# Antibody contacts with an FHA domain-containing protein from Variovorax

Target sequence: MPRLIIMIGASQTKQIALGTETTIGRASGNDVVIDADQVSRLHAQISVGPAFVTIKDMGSRNGTFVNDARIDSQVLANGDNIRVGACEMRFLAGDQEYTQVEALRLMTVPGLLVDLDKLRGPAASAR

Starting antibody Fv, with the heavy and light chains each numbered sequentially: VH: QVQLQQPGSELVRPGASVKLSCKASGYSNILNYMHWVKQRPGQGLEWIGNINPLSGRTNYNEKFKRKATLTVDTSSNTAYMELSSLTSEDSAVYFCTVGRLAYWGQGTSVTVSS VL: DVVMTQTPLSLPVSLGDQASISCRSSQSPVDSDGLTFFHWYLQKPGQSPKLLIYKISNRFSGVPDRFSGSGSGTDFTLKISRVEAEDLGVYFCSQEYDDLVTFGGGTKLEIK

All structures and binding effects described here are computed predictions, not measurements, and they may be mistaken.

## Contacts with target D35, R41 and D31

The first step changes S to R at position 55 of the heavy chain, in CDR-H2, and the design ranks far lower. The serine packs against target D35 and hydrogen-bonds to it, whereas the variant has no reliable pose. Although arginine could pair with an aspartate, it is probably too long for a site that a small hydroxyl already reaches. The starting design remains the template, the best design so far, on which each step builds.

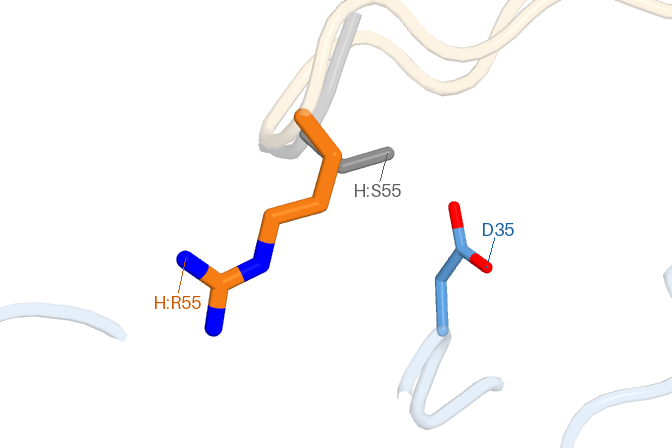
Heavy S to R at position 55 beside target D35, with the old side chain in gray, the new one in orange and target residues in blue. Only one of the repeated predictions is pictured each time, with dashes for its possible hydrogen bonds; the description keeps to bonds found in a majority of the models.

With D to I at position 33 of the light chain, in CDR-L1, the modelled interaction gets stronger. The aspartate forms a salt bridge with target R41, while the isoleucine lies against the hydrophobic target residues L42 and M58. Other contacts shift too: heavy N50 gains a hydrogen bond to target S28 and light Y54 one to the backbone of target T20, as heavy L54 leaves target I8 and light L35 leaves target L42. The gain may therefore reflect both new packing and an adjusted pose. This design becomes the template.

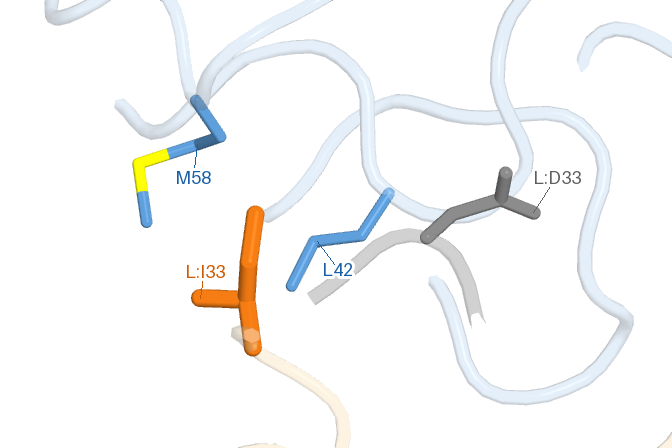
Light D to I at position 33 near target L42 and M58, with the old binder laid onto the new pose.

Changing N to D at position 32 of the heavy chain, in CDR-H1, makes the modelled interaction weaker. The asparagine hydrogen-bonds to the backbone of target N30 and D31, but the aspartate holds no lasting contact, and light-chain bonds to target T20 and E21 also go. Aspartate lacks the amide's hydrogen-bond donor and brings negative charge near target D31, either of which could explain the loss. The change is dropped.

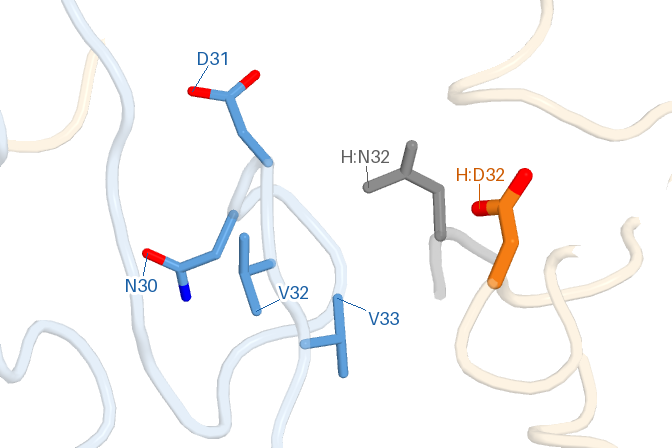
Heavy N to D at position 32, with target N30, D31, V32 and V33.

The next step combines heavy R to K at position 100 with three light-chain changes: I to E at position 33, E to N at position 96 and D to N at position 98. The design ranks far higher. In CDR-H3, heavy K100 keeps the arginine's salt bridge to target D31, without its packing. In CDR-L3, light N96 still hydrogen-bonds to target S28 but gives up the glutamate's packing and backbone bonds, and light N98 only grazes target R41, as the aspartate does. Light E33 has no stable contact in this model. Elsewhere, heavy L31 gains packing on target I8 and heavy N50 loses its bond to target S28.

These contacts do not explain so large a gain. Removing two neighbouring acids from CDR-L3 may ease repulsion, but no single change can be credited. All four pass into the template.

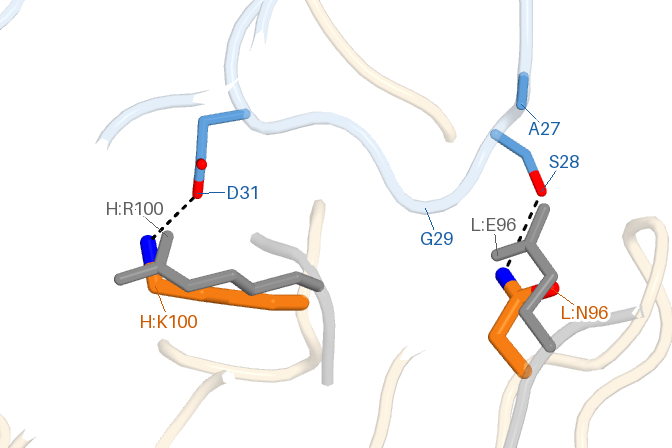
Light E to N at position 96 and heavy R to K at position 100, with target A27, S28, G29 and D31.

## The heavy-chain loops facing target S28, V33 and D35

S to T at position 55 of the heavy chain leaves the ranking essentially unchanged. Threonine reproduces the serine's hydrogen bond and packing with target D35, so the site appears to accept an extra methyl group as long as the side chain stays short and keeps its hydroxyl. The template retains serine.

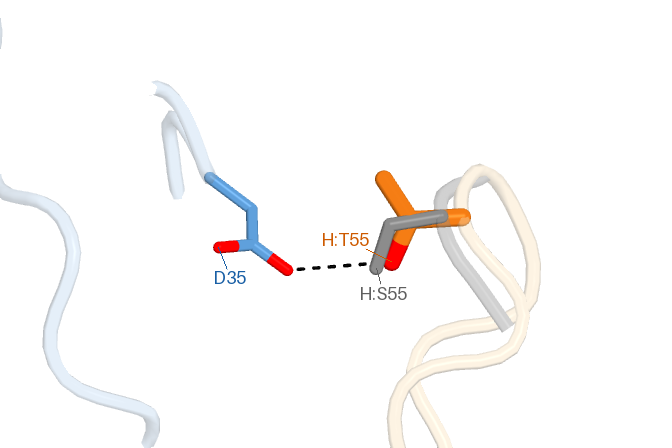
Heavy S to T at position 55 next to target D35.

After N to G at position 52 of the heavy chain, also in CDR-H2, the modelled interaction is much weaker. Glycine cannot make the asparagine's hydrogen bond to target D35. Heavy Y33 picks up a bond to that aspartate, but heavy R57 stops packing on it and sits close to the like-charged target R41. The asparagine, which is kept, may thus organise its neighbours as well as supply a bond.

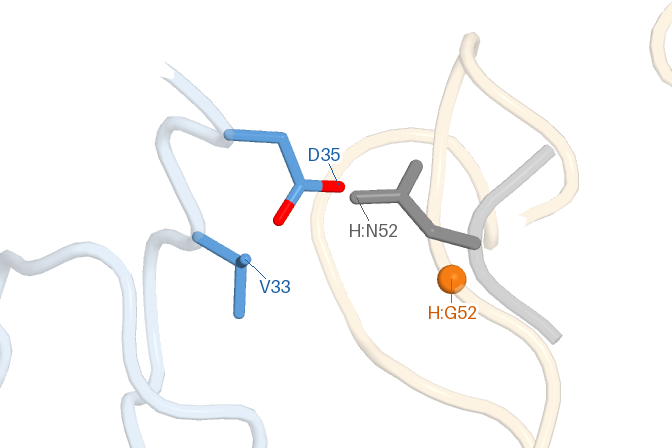
Heavy N to G at position 52, with target V33 and D35.

The design also ranks far lower with Y to P at position 33 of the heavy chain, in CDR-H1. The tyrosine rests against target S28, in a loop, and V33, in a strand; with proline, no dependable complex is predicted. Loss of the broad aromatic surface is a likely cause, and proline may distort the backbone as well. The template is unchanged.

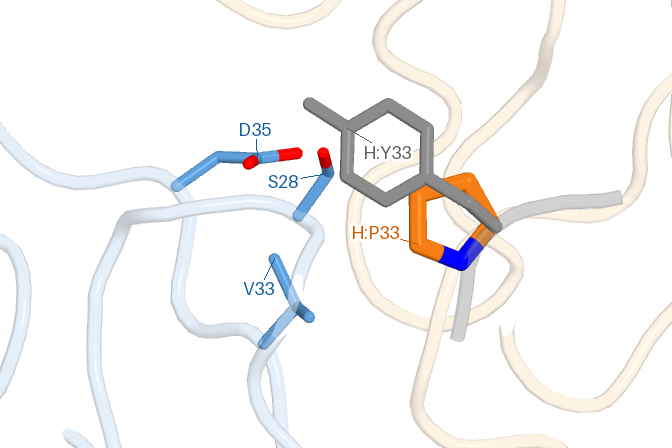
Heavy Y to P at position 33 among target S28, V33 and D35.

R to A at position 57 of the heavy chain, in CDR-H2, sharply weakens the modelled interaction. The arginine both packs on target D35 and forms a salt bridge with it. Alanine has neither the reach nor the charge to do this, which plausibly explains why its pose is uncertain. Arginine stays.

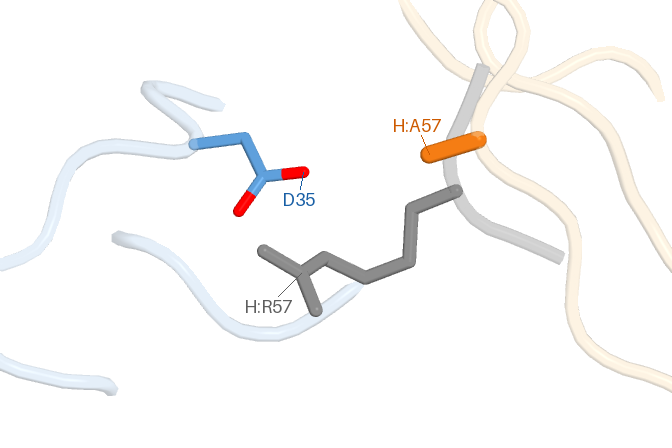
Heavy R to A at position 57 near target D35, with the variant laid onto the earlier design's pose.

A combined step makes three heavy-chain changes, S to T at position 28, Y to E at position 33 and S to T at position 55, along with light N to E at position 96. It ranks far lower and is discarded. In the template, heavy S28 hydrogen-bonds to target K14, heavy Y33 covers target S28 and V33, and light N96 bonds to target S28. The variant has no settled pose to compare. Since heavy T55 is tolerated alone, suspicion falls elsewhere, particularly on trading an aromatic ring for an acid, though the effects cannot be separated.

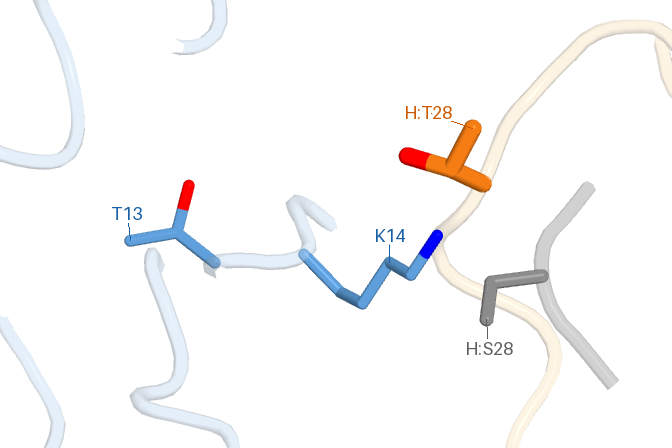
Heavy S to T at position 28 near target T13 and K14, with the variant laid onto the earlier design's pose.

Another step joins heavy N to K at position 52 and R to Y at position 57 with light K to R at position 55 and N to D at position 98. The modelled interaction becomes far weaker, and none of these is kept. Both heavy-chain changes replace partners of target D35. Light K55, in CDR-L2, packs on target E21 and T23 and pairs with target D31, a fit that the bulkier end of arginine might disturb, while light D98 returns an acid to CDR-L3. Without a trustworthy pose, the cause remains open.

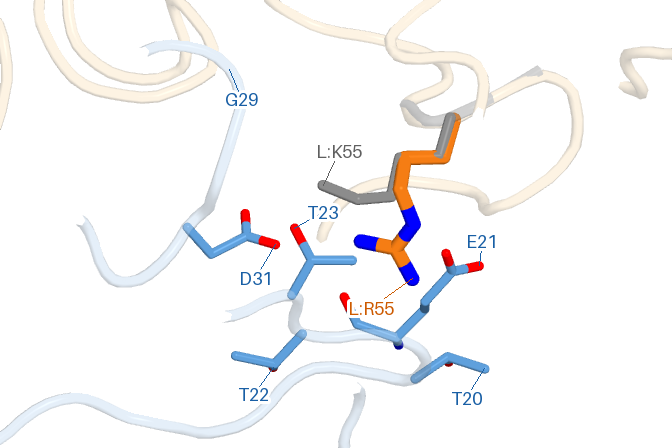
Light K to R at position 55, with target residues including E21, T23 and D31, and the variant laid onto the earlier design's pose.

Alone, Y to D at position 33 of the heavy chain ranks far lower. The ring's packing on target S28 and V33 gives way to an unresolved pose. A short, charged side chain is a poor cover for valine and might also repel nearby target D35. The template keeps its tyrosine.

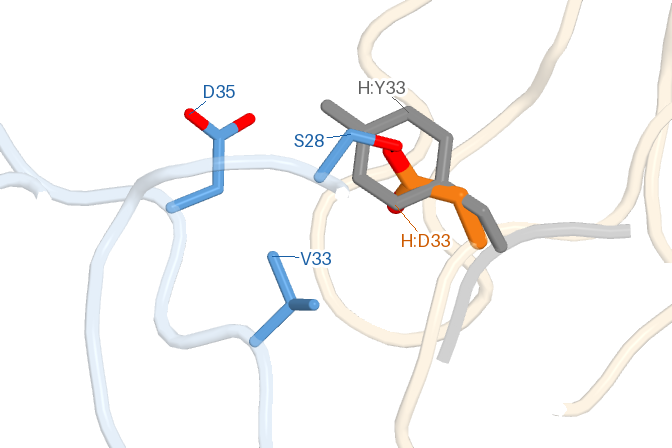
Heavy Y to D at position 33, with target S28, V33 and D35.

With N to F at position 50 of the heavy chain, in CDR-H2, the modelled interaction is much weaker. The asparagine only brushes target S28 in this template, yet the phenylalanine variant cannot be placed with confidence and is set aside. A faint contact evidently need not mean spare room: the ring may crowd the target loop or neighbouring antibody residues.

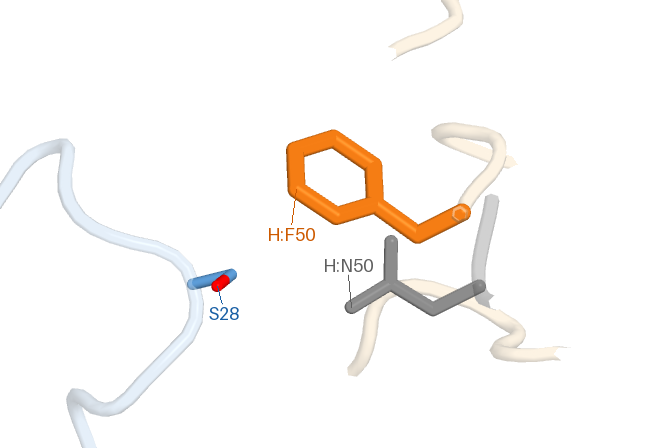
Heavy N to F at position 50 beside target S28.

## Around target S28 to D31 and the neighbouring R41

N to Q at position 32 of the heavy chain strengthens the modelled interaction. Glutamine keeps the hydrogen bond to the backbone of target D31 and adds packing against that residue. Heavy N50 regains its bond to target S28, although heavy L31 loses contact with target I8. Taken with the aspartate result, this suggests that the site wants a neutral amide and benefits from extra length. The design becomes the template.

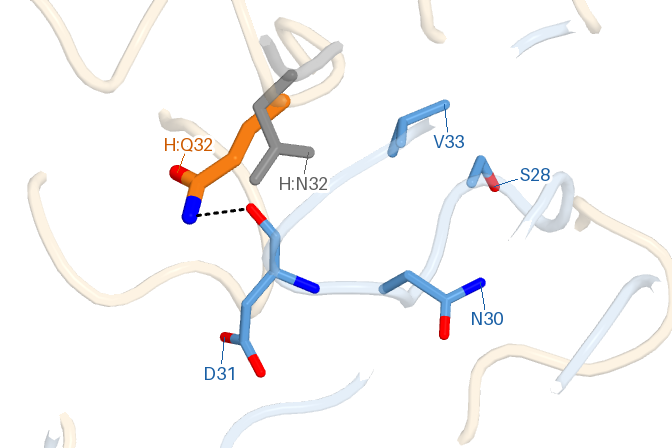
Heavy N to Q at position 32, with target S28, N30, D31 and V33.

The design ranks lower with F to Q at position 37 of the light chain, in CDR-L1. The phenylalanine lies across target G29 and N30; glutamine packs only on G29, adding a hydrogen bond to its backbone. Some peripheral packing appears, but heavy N50 loses its bond to target S28, and a salt bridge that light E33 makes with target R41 in the current template breaks. A flat ring seems to suit this glycine-containing loop better than an added polar bond, and it is retained.

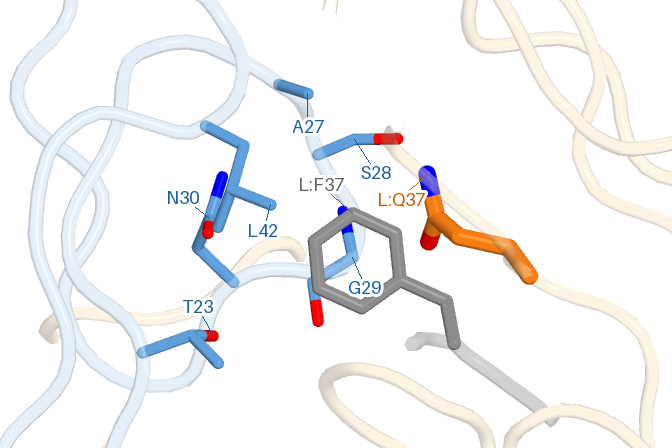
Light F to Q at position 37, with target residues including S28, G29, N30 and L42.

N to E at position 98 of the light chain makes the modelled interaction far weaker. Both side chains merely graze target R41, so the direct contact does not account for the result. Light E33 trades its salt bridge to that arginine for packing, and heavy N50 again loses its bond to target S28. An extra acid beside light D99 may unsettle the local arrangement of charges. The template keeps asparagine.

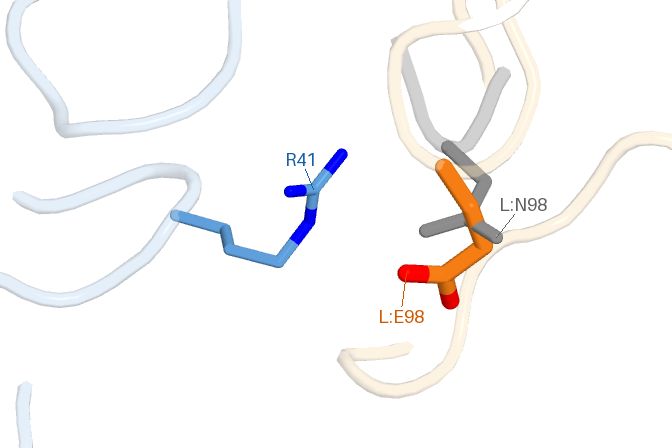
Light N to E at position 98 near target R41.

Y to G at position 33 of the heavy chain ranks far lower and is not adopted. Nothing is left to pack on target S28 and V33, and no credible pose emerges. Glycine adds neither charge nor proline's rigidity, so the missing ring is the simplest explanation shared by all the replacements here.

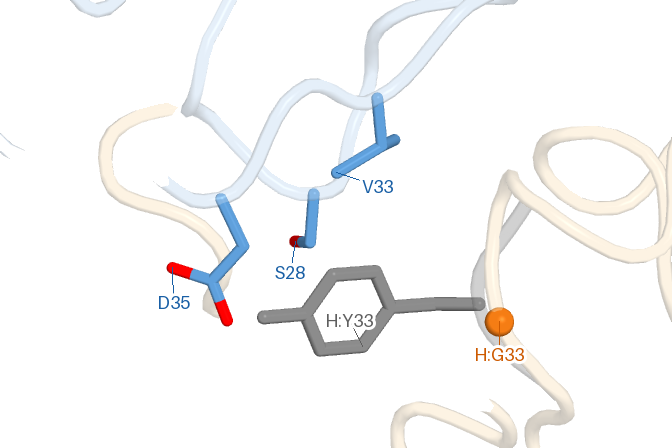
Heavy Y to G at position 33, with target S28, V33 and D35, and the variant laid onto the earlier design's pose.

Changing D to L at position 99 of the light chain, in CDR-L3, greatly weakens the modelled interaction. The aspartate packs on target S28, hydrogen-bonds to its side chain and backbone, and forms a salt bridge with target R41. Leucine's side chain can make none of these polar bonds, which probably explains the lack of a reliable pose. The change is rejected.

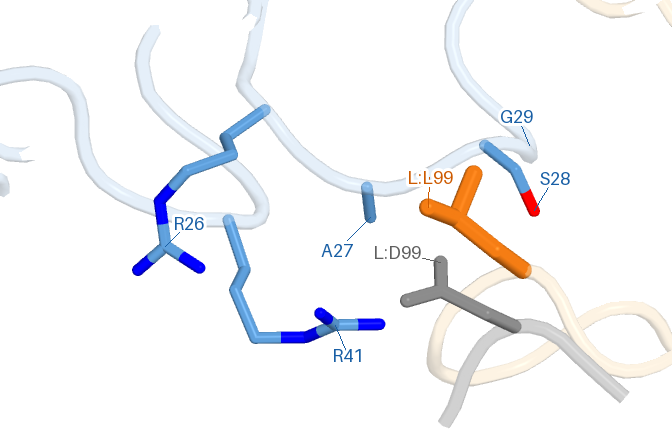
Light D to L at position 99, with target residues including S28 and R41, and the variant laid onto the earlier design's pose.

## The interface as a whole

The best design is the template established by heavy N to Q at position 32. It also carries heavy K100 and light E33, N96 and N98, ranks far higher than the start and has a confidently predicted interface.

Its sequence is: VH: QVQLQQPGSELVRPGASVKLSCKASGYSNILQYMHWVKQRPGQGLEWIGNINPLSGRTNYNEKFKRKATLTVDTSSNTAYMELSSLTSEDSAVYFCTVGKLAYWGQGTSVTVSS VL: DVVMTQTPLSLPVSLGDQASISCRSSQSPVDSEGLTFFHWYLQKPGQSPKLLIYKISNRFSGVPDRFSGSGSGTDFTLKISRVEAEDLGVYFCSQNYNDLVTFGGGTKLEIK

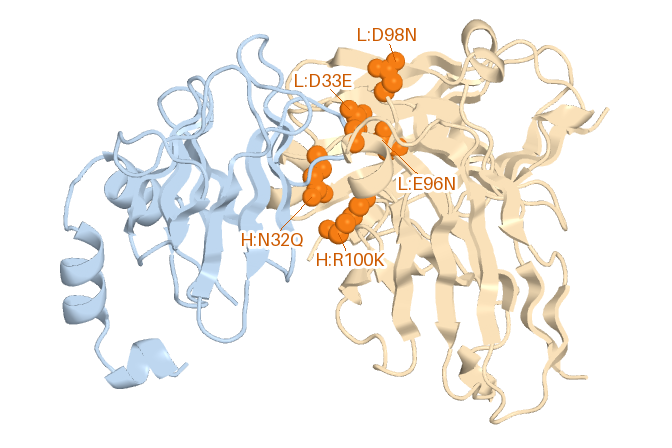
The final complex, with the target in pale blue, the binder in pale orange and the side chains that differ from the start as orange spheres.

The predictions favor a binder that surrounds the target loop from S28 to D31 with closely fitted polar groups and aromatic rings. Target S28 takes hydrogen bonds from heavy N50 and light N96 and D99, the last of which also pairs with target R41. Target D31 is met by positive charges at heavy 100 and light 55 and by a neutral amide at heavy 32, preferably glutamine. Heavy Y33 covers target S28 and V33, and light F37 covers target G29 and N30. Target D35 is best served by an amide at heavy 52, a small hydroxyl at heavy 55 and arginine at heavy 57. Light 33 is more permissive, appearing in improved designs as either isoleucine or glutamate.

The same predictions argue against removing either ring, stripping the polar side chains from heavy 52, heavy 57 or light 99, adding bulk at heavy 50 or a long side chain at heavy 55, and placing an acid at heavy 32 or glutamate at light 98. An opposite charge nearby on the target is not, by itself, enough to make a charged replacement favorable.